An arginine set among the aspartates of a surface helix marked this site on the target, an ArsC family reductase from Alphaproteobacteria. Nearby lay an acidic loop and a patch of hydrophobic strand residues.

Target sequence: MIILFGLKNCDRCRKARKWLDHTGTDYQFVDVRDQGIEGDLIDRWIDAVGWEALLNRRGTTWRGLDEEVRQAVDAQSARDLMMAHPALVKRPIWDLGTRIVVGFDDSMKALIGAQEVQA

Starting 90-residue minibinder: SLRREMAEYRRLGRQAREARRRIRRLERAGRRGSARYRRLREELDMLLHDATALMYKMRRRDRRRNGGRLSPEMQRFLREQRREERRARR

Modelled complex:
């Protein structure tokens, strides 16, 4: 079973869910703002893809942080920031069981489709 | 039941912590390329996946039954798990 994490009002997350529904793929969606992000969860993602790949630096939440915080960001503070502010996490995040991947585009569709066929 | 699911979650957590300890030993020994290391990494991934699915299933059901809020029992359980997580990070 796929676990898909994101924000329910995020366009990329909506597109991913529509695609999963269309293909008939079984999945569980978790809205990380509604549910929060626990330490074990963020650590699993960081261990799989690295904190730099997870951290969303393109939005207003990132720009609203103090300059000192942004300049000094490291593995520990990125972890704490993403737990405190779920909008700082890139989305969607796919938990495929043995693999964590981030984002949604045509290459991701090919990856997920190949994974489900071999399963 | 919720009590049964909480027990299962704790079991998965213990297994994941043990797998992670074994992984760390292999890393310190320079054995990241070994077949044992790969098997332990896969085991850890599946344990964490199953634990995550179970936790969010429990939380969703609990909120549904308690007017969108987590029950005192679930809140106590989460505090316990957060303490365990902090200890494991040390």
């Amino acid at each position: 079973m796929i676990i898909l994490f994101g924000l329910k009002n995020c366009d990329r997350c909506r597109k991913a869910r529509k695609w999963l529904d269309h293909t008939g793929t079984d999945y569980q969606f978790v809205d990380v703002r509604d549910q929060g992000i626990e330490g074990d969860l963020i650590d699993r993602w960081i261990d799989a893809v690295g904190w730099e790949a997870l951290l969303n630096r393109r939005g207003t939440t990132w720009r609203g942080l103090d300059e000192e915080v942004r300049q000094a960001v490291d593995a520990q503070s990125a972890r704490d920031l993403m737990m405190a502010h779920p909008a700082l996490v890139k989305r969607p995040i796919w938990d495929l069981g043995t693999r964590i991947v981030v984002g949604f585009d045509d290459s991701m569709k090919a990856l997920i489709g190949a994974q489900e066929v071999q399963a | 039941s919720l009590r049964r699911e909480m027990a299962e979650y704790r079991r998965l957590g213990r297994q994941a912590r043990e797998a992670r300890r074994r992984i760390r030993r292999l890393e310190r020994a320079g054995r990241r390329g070994s077949a044992r290391y790969r098997r332990l990494r896969e085991e850890l991934d599946m344990l964490l996946h199953d634990a995550t699915a179970l936790m969010y299933k429990m939380r969703r059901r609990d909120r549904r039954r308690n007017g969108g809020r987590l029950s005192p029992e679930m809140q106590r359980f989460l505090r316990e798990q957060r303490r365990e997580e902090r200890r494991a990070r040390r």

Every structure and binding verdict here came from computation, and none from experiment. The binder met the target through its second and third helices. A script chose swaps in the binder, and each mutant was built on and compared with the best design so far, called the reference.

## Mutant 1: positions 48 and 59

The swaps p.Leu48Glu + p.Arg59Gly replaced a leucine resting on target Arg44 and an arginine that engaged target Glu38 and the Gln35 backbone. The mutant ranked worse. Binder Glu48 formed a salt bridge with Arg44, but Gly59 hardly reached the target. Losing the arginine's bonds, or placing flexible glycine in a helix, probably outweighed the new charge pair.

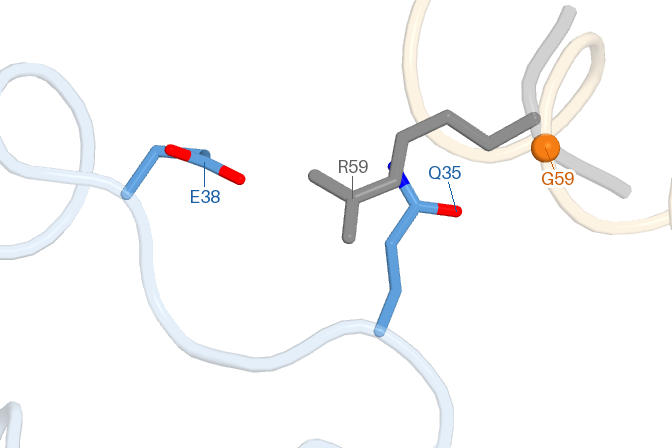
The p.Arg59Gly swap near target Gln35 and Glu38, with the old side chain gray, the new residue orange and target residues blue. Each close-up shows one of several predicted models, with close polar atoms joined by dashes; some don't hold up in repeat predictions, and the text doesn't count them.

## Mutant 2: positions 59, 78 and 82

In p.Arg59Lys + p.Leu78Met + p.Arg82Leu, both outgoing arginines had paired with target Glu38, which the leucine only grazed. This design was predicted to bind worse. Binder Lys59 merely leaned on target Gln35, while Met78 and Leu82 found no lasting partner. Leaving Glu38 without a countercharge was the likely cost.

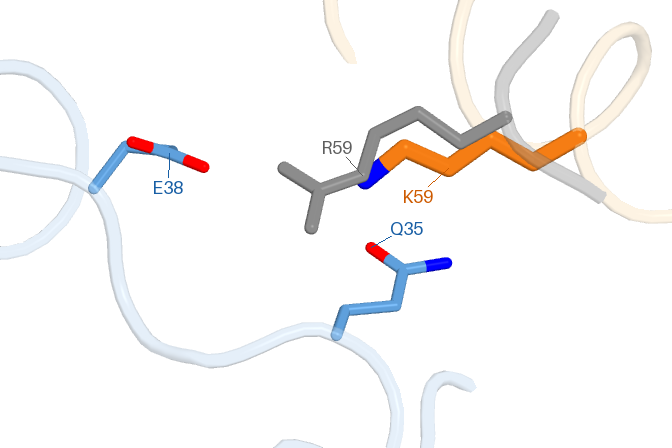
The p.Arg59Lys swap beside target Gln35 and Glu38.

## Mutant 3: positions 45 and 46

On the second helix, p.Asp45Ala + p.Met46Leu replaced an aspartate salt-bridged to target Arg44 and a methionine lying against target Gly97 and Thr98. The pair ranked better and became the reference. Binder Ala45 gave up the bridge but kept the backbone hydrogen bond to Arg44 and the contact with Thr98, and Leu46 took over the methionine's contacts. Alanine's stronger helix preference may have helped, although neither swap was tested alone.

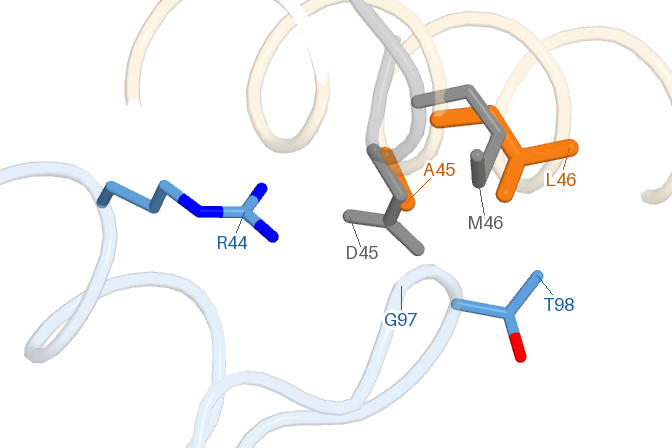
The p.Asp45Ala + p.Met46Leu swaps with target Arg44, Gly97 and Thr98.

## Mutant 4: positions 23, 48 and 81

Of the residues replaced in p.Ile23Val + p.Leu48Gln + p.Gln81His, only the leucine had a steady partner, target Arg44. Predicted to bind better, this mutant was carried forward. Binder Gln48 stayed against Arg44, His81 hydrogen-bonded to target Asp40, and binder Arg41 regained a salt bridge to target Asp47. Since Val23 lay outside the interface, a better polar match at the other positions seemed the likelier cause.

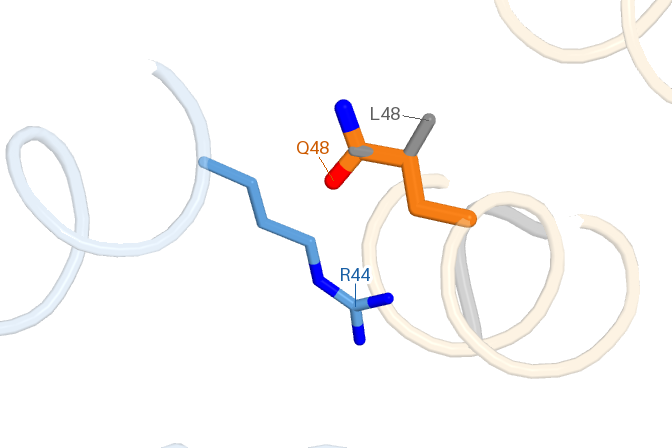
The p.Leu48Gln swap next to target Arg44.

## Mutant 5: positions 42, 46, 53 and 63

Next came p.Glu42Asp + p.Leu46Phe + p.Ala53Leu + p.Arg63Tyr. The glutamate and leucine had touched the target's Thr98 loop, the alanine had met target Ile3 and Gln28, and the arginine had skimmed target Asp34 and Gln35. The combination ranked worse. Binder Leu53 additionally reached target Met1 and Tyr63 lay on Asp34, but polar bonds to Asp47, Gln35 and Gln28 of the target were lost elsewhere. The added bulk may have disturbed the helix's seating.

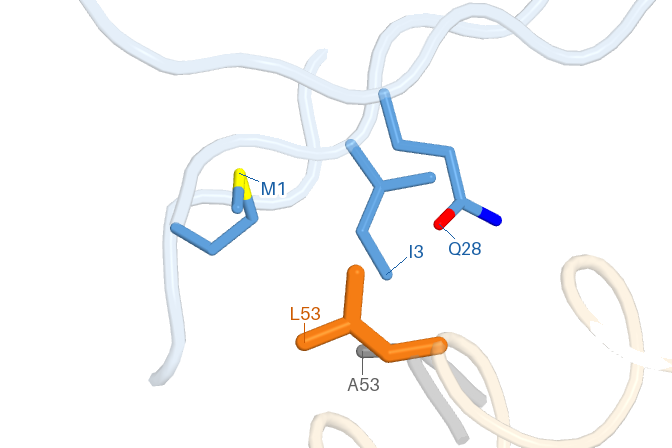
The p.Ala53Leu swap among target Met1, Ile3 and Gln28.

## Mutant 6: positions 45, 49, 59 and 85

The set p.Ala45Thr + p.His49Arg + p.Arg59Ala + p.Glu85Gln included a histidine nestled against target Ile3 and Gly97 and hydrogen-bonded to Asp95 and the Met1 backbone. The other three residues had engaged target Arg44, Glu38 and Arg79, respectively. The mutant ranked far worse, and no reliable binding arrangement emerged. Arginine may have fitted the histidine's niche poorly, but the accompanying swaps could also have been responsible.

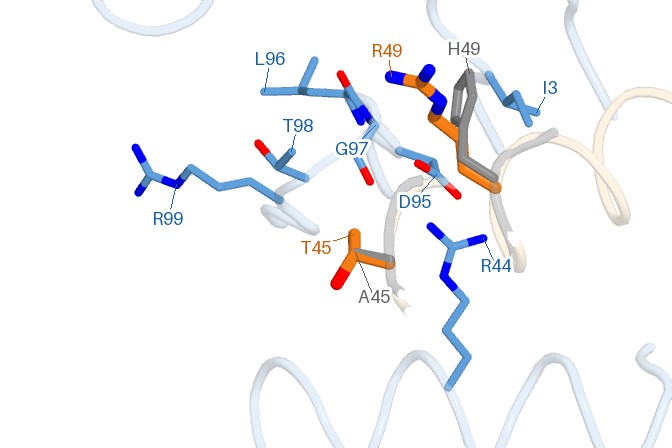
The p.His49Arg + p.Ala45Thr swaps laid onto the earlier pose, near target Ile3, Arg44, Asp95 and Thr98.

## Mutant 7: positions 18 and 60

With p.Glu18Ala + p.Arg60Phe, the binder exchanged a first-helix glutamate outside the interface and an arginine hydrogen-bonded to target Gln28. The ranking hardly moved, and the reference stayed. Neither new residue held a target contact, but binder Tyr56 and Arg63 gained hydrogen bonds to the target backbone at Gly36 and Asp34, perhaps offsetting the loss.

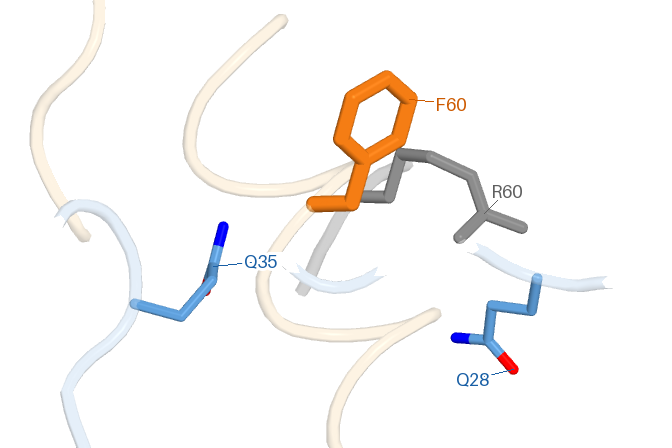
The p.Arg60Phe swap near target Gln28 and Gln35.

## Mutant 8: positions 45, 56, 59 and 60

The swaps p.Ala45Gly + p.Tyr56Asn + p.Arg59Ala + p.Arg60Asn all shortened second-helix side chains. The tyrosine had covered target Phe5, Val30, Gln35 and Leu41, while the others had bonded to target Arg44, Glu38 and Gln28. This design was predicted to bind far worse and could not be placed with confidence. Stripping hydrophobic cover and polar anchors together probably left too little to hold the helix.

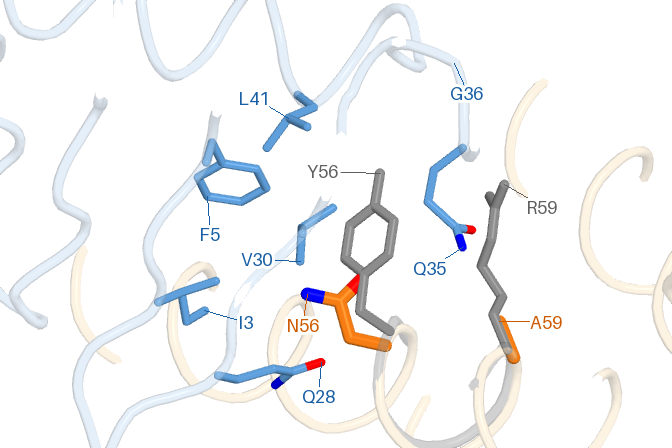
The p.Tyr56Asn + p.Arg59Ala swaps laid onto the earlier pose, with target Phe5, Val30, Gln35 and Leu41.

## Mutant 9: positions 41, 59 and 78

In p.Arg41Lys + p.Arg59Ile + p.Leu78Arg, the first arginine had paired with target Asp47, the second had held target Gln35 and Glu38, and the leucine had no regular partner. The mutant ranked about level with the reference and was not kept. Binder Lys41 and Ile59 contributed little contact, but Arg78 reached Glu38 and the Gln35 backbone from the third helix, apparently standing in for Arg59.

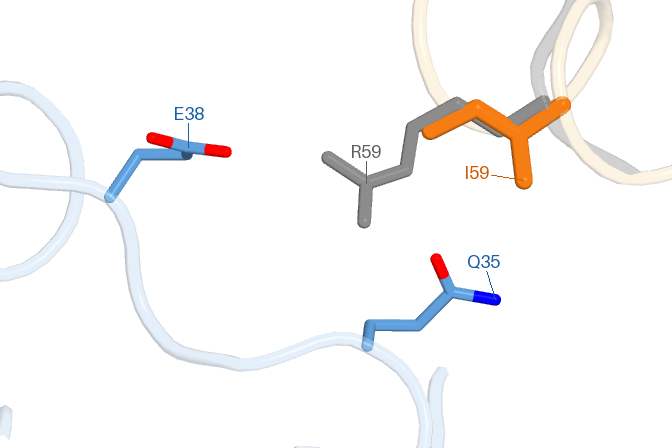
The p.Arg59Ile swap beside target Gln35 and Glu38.

## Mutant 10: positions 41, 78 and 85

The set p.Arg41Lys + p.Leu78Arg + p.Glu85Ala repeated two of those swaps and removed a glutamate that bridged to target Arg79 but sat near like-charged target Asp43. Predicted binding was essentially unchanged, so the reference stood. Binder Lys41 kept the bridge to target Asp47, Ala85 touched target Asp40, and Arg78 only brushed target Glu38, possibly because binder Arg59 still occupied it. At position 85, lost attraction and relieved repulsion may have cancelled.

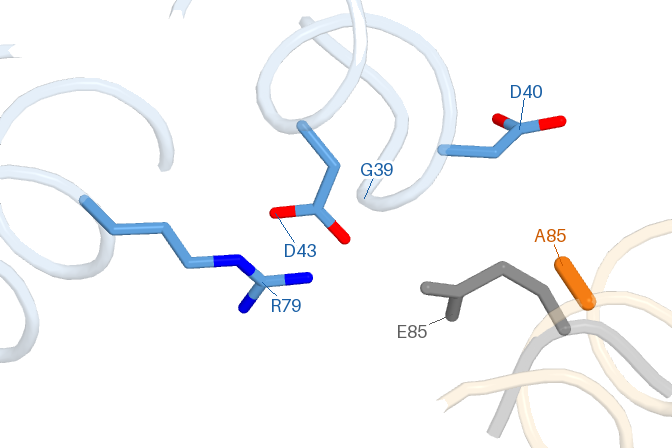
The p.Glu85Ala swap with target Gly39, Asp40, Asp43 and Arg79.

## Mutant 11: positions 9, 59, 60 and 78

The swaps p.Tyr9Gln + p.Arg59Ile + p.Arg60Phe + p.Leu78Arg replaced a tyrosine grazing target Asp40, the arginines holding target Gln35, Glu38 and Gln28, and the unengaged leucine. The result ranked better and became the reference. Binder Phe60 settled on target Gln28, Val30 and Gln35, Arg78 bonded to Gln35 and Glu38, and binder Arg63 paired with target Asp34. Gln9 had no stable contact. The swaps at 59, 60 and 78 had brought no gain when divided between mutants 7 and 9, which suggested cooperation, although a role for Gln9 was not excluded.

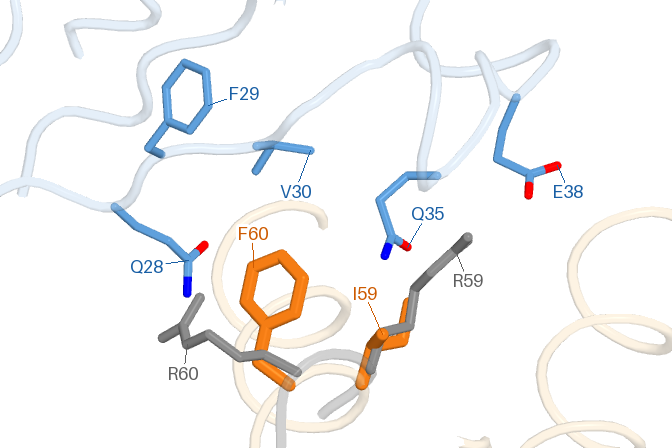
The p.Arg60Phe + p.Arg59Ile swaps near target Gln28, Val30, Gln35 and Glu38.

## Mutant 12: positions 60 and 82

The pair p.Phe60Leu + p.Arg82Pro exchanged the ring lying on target Gln28, Val30 and Gln35 and an arginine bridged to target Glu38. It was predicted to bind far worse. The binder adopted a different pose, with Leu60 on target Ile3 and Pro82 disengaged. Proline, which lacks a backbone hydrogen-bond donor, may have disrupted the third helix, compounding the loss of the ring and the charge.

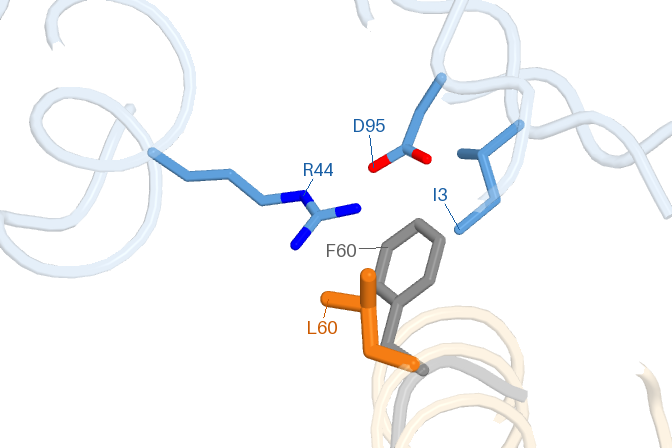
The p.Phe60Leu swap with the old binder laid onto the new pose, near target Ile3, Arg44 and Asp95.

## Mutant 13: positions 48, 61, 78 and 81

Before p.Gln48Asp + p.Arg61Glu + p.Arg78Met + p.His81Arg, the glutamine had bonded to target Arg44, Arg78 to target Gln35 and Glu38, and the histidine to target Asp40; Arg61 had no partner. The mutant ranked worse. Binder Asp48 bridged to Arg44, but Met78 and Arg81 made little or no contact, and Phe60 slipped off target Gln28 and Val30. As in mutant 1, an acid facing Arg44 apparently could not repay losses elsewhere.

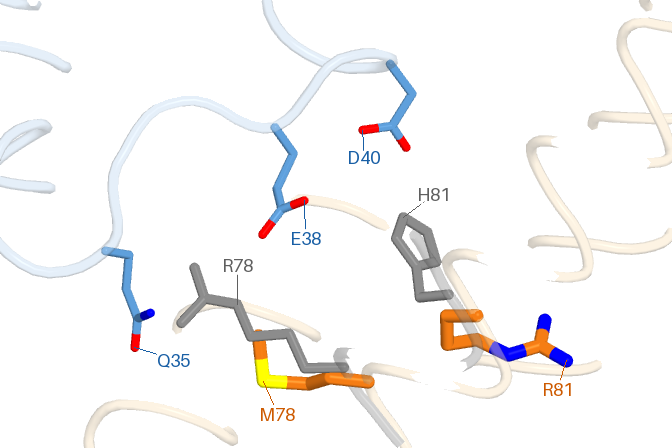
The p.Arg78Met + p.His81Arg swaps beside target Gln35, Glu38 and Asp40.

## Mutant 14: positions 45, 48, 78 and 81

The set p.Ala45Asp + p.Gln48Leu + p.Arg78Leu + p.His81Arg restored three starting residues and replaced the histidine. The alanine and glutamine had hydrogen-bonded to target Arg44, and the others to the target's Gln35 to Asp40 stretch. This design was predicted to bind worse, even though binder Asp45 bridged to Arg44 and Arg81 to target Glu38. Leu48 touched Asp40 and Arg44, while Leu78 scarcely met Gln35. The lost hydrogen bonds, or aspartate's weak helix preference, may have mattered more than the new bridges.

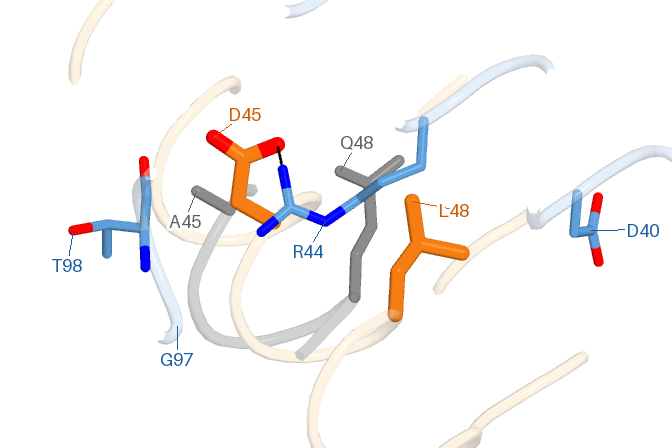
The p.Ala45Asp + p.Gln48Leu swaps with target Asp40, Arg44, Gly97 and Thr98.

## Mutant 15: positions 49, 56 and 60

Three rings changed in p.His49Asn + p.Tyr56His + p.Phe60Tyr: the histidine between target Ile3 and Asp95, and the pair covering target Val30 and Gln35. The mutant ranked worse. Binder Asn49 preserved the histidine's hydrogen bonds but lost Ile3, His56 kept its packing and bonded to Gln35, and Tyr60 nearly left the surface. Thinner cover of the hydrophobic strand residues was a plausible cause.

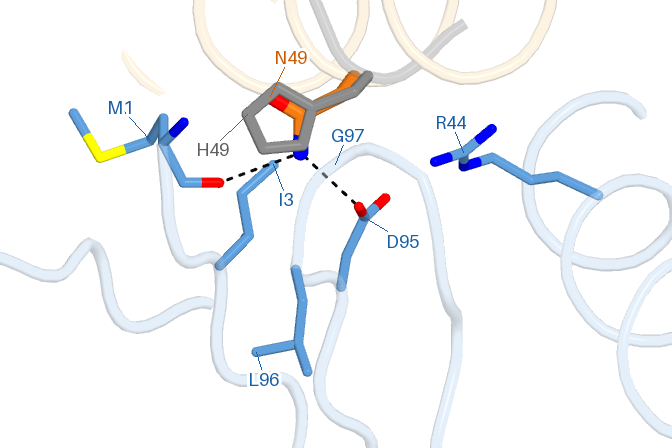
The p.His49Asn swap among target Met1, Ile3, Asp95 and Gly97.

## Mutant 16: positions 60, 81 and 89

The swaps p.Phe60Ser + p.His81Lys + p.Arg89Tyr replaced the ring on target Val30, the histidine on target Asp40 and an arginine bridged to target Asp43. The design was predicted to bind worse. Binder Tyr89 hydrogen-bonded to target Asp43 and Arg79, but Ser60 and Lys81 both lost their hold, which probably outweighed any benefit at the helix end.

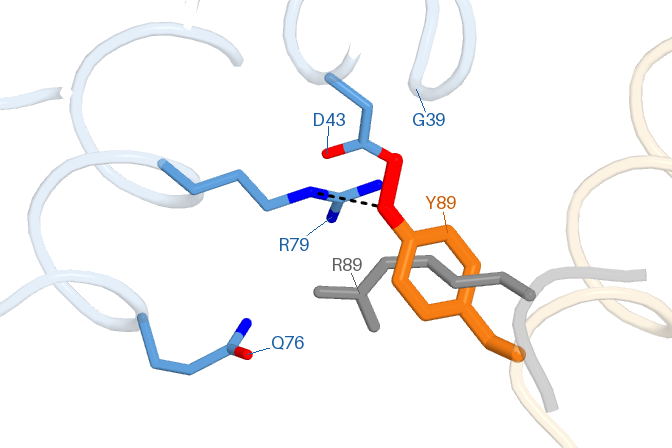
The p.Arg89Tyr swap near target Asp43, Gln76 and Arg79.

## Mutant 17: positions 48, 56, 57 and 63

In p.Gln48Arg + p.Tyr56Ile + p.Lys57Arg + p.Arg63Lys, the old residues had met, in order, target Arg44, Val30 with Gln35, Gln28 (faintly) and Asp34. This mutant ranked far worse. Binder Arg48 bridged to target Asp47, Ile56 lay on target Ile3, Phe5, Gln28 and Val30, and Arg57 and Lys63 were largely idle. Binder Ala53 and Phe60 lost Ile3 and Val30, respectively, so the shorter, branched isoleucine may have reseated the helix unfavorably, though no swap was isolated.

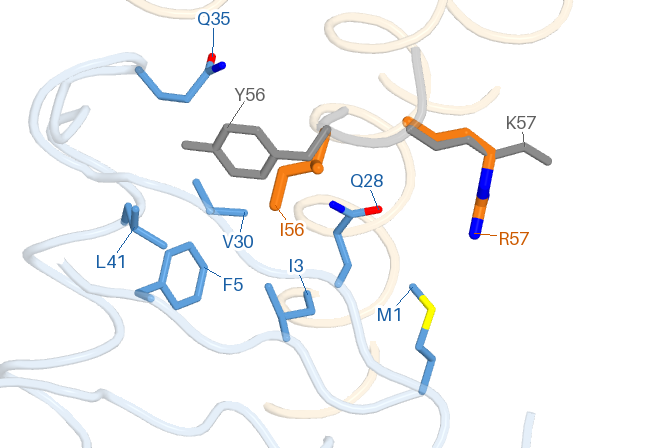
The p.Tyr56Ile + p.Lys57Arg swaps with target Ile3, Phe5, Gln28, Val30 and Gln35.

## Mutant 18: positions 56, 60 and 82

The set p.Tyr56Arg + p.Phe60Ile + p.Arg82Gln exchanged both aromatics over target Val30 and Gln35, along with an arginine paired with target Glu38. It was predicted to bind far worse, and its placement was too uncertain to assign contacts. Putting a charge over the hydrophobic patch while withdrawing one from the acidic loop probably suited neither surface.

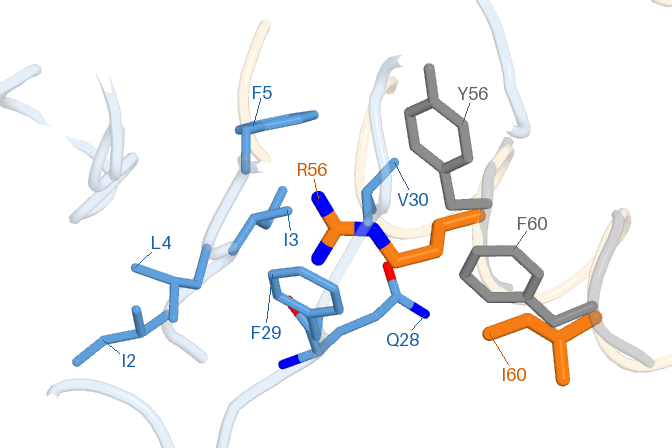
The p.Tyr56Arg + p.Phe60Ile swaps laid onto the earlier pose, near target Ile3, Phe5, Gln28 and Val30.

## Mutant 19: positions 78 and 81

The pair p.Arg78Met + p.His81Arg replaced the arginine on target Gln35 and Glu38 and the histidine on target Asp40. It ranked about the same, leaving the reference in place. Binder Met78 only skimmed Glu38, but Arg81 bridged to both Glu38 and Asp40, seemingly compensating. Mutant 13 had contained this same pair, so its decline pointed to the addition of p.Gln48Asp, p.Arg61Glu or both.

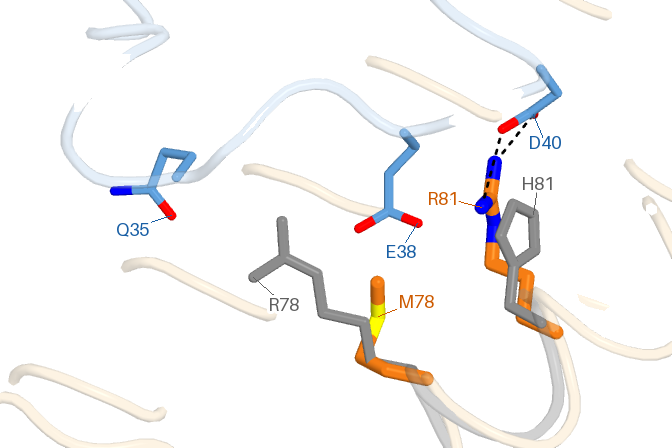
The p.His81Arg + p.Arg78Met swaps beside target Gln35, Glu38 and Asp40.

## What the predictions favored

The best design overall was mutant 11, which also carried the swaps of mutants 3 and 4. It ranked far better than the start, and its interface was predicted with confidence.

Final sequence: SLRREMAEQRRLGRQAREARRRVRRLERAGRRGSARYRRLREELALLQHDATALMYKMIFRDRRRNGGRLSPEMQRFRREHRREERRARR

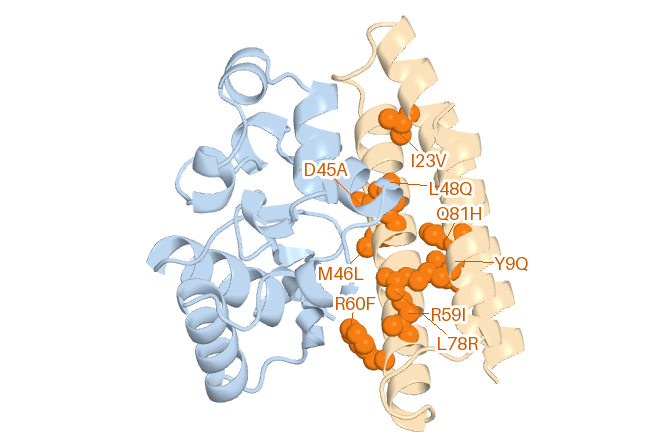
The final complex, with the target pale blue, the binder pale orange and side chains differing from the start shown as orange spheres.

The predictions favored rings along the binder's second helix: His49 between target Ile3 and Asp95, and Tyr56 and Phe60 over target Val30 and Gln35, with compact Thr52 and Ala53 against Ile3. Phe60 packed there in the company of Ile59 and Arg78. Around target Arg44 they preferred neutral Ala45 and Gln48, with Leu46 on the target's Gly97 and Thr98.

The target's acidic edge was best matched by cations and hydrogen-bond donors: binder Arg63 for Asp34, Arg78 and Arg82 for Glu38, His81 for Asp40 and Arg89 for Asp43. The arginine joining Arg82 at Glu38 could apparently come from binder position 59, 78 or 81.

Because swaps always came in groups, the warnings applied to combinations. The predictions disfavored designs that replaced binder His49 or Tyr56, gave up a packed Phe60, added acids opposite target Arg44, crowded the second helix at positions 46 and 53, put glycine or proline into an interface helix, or left target Glu38 without an arginine.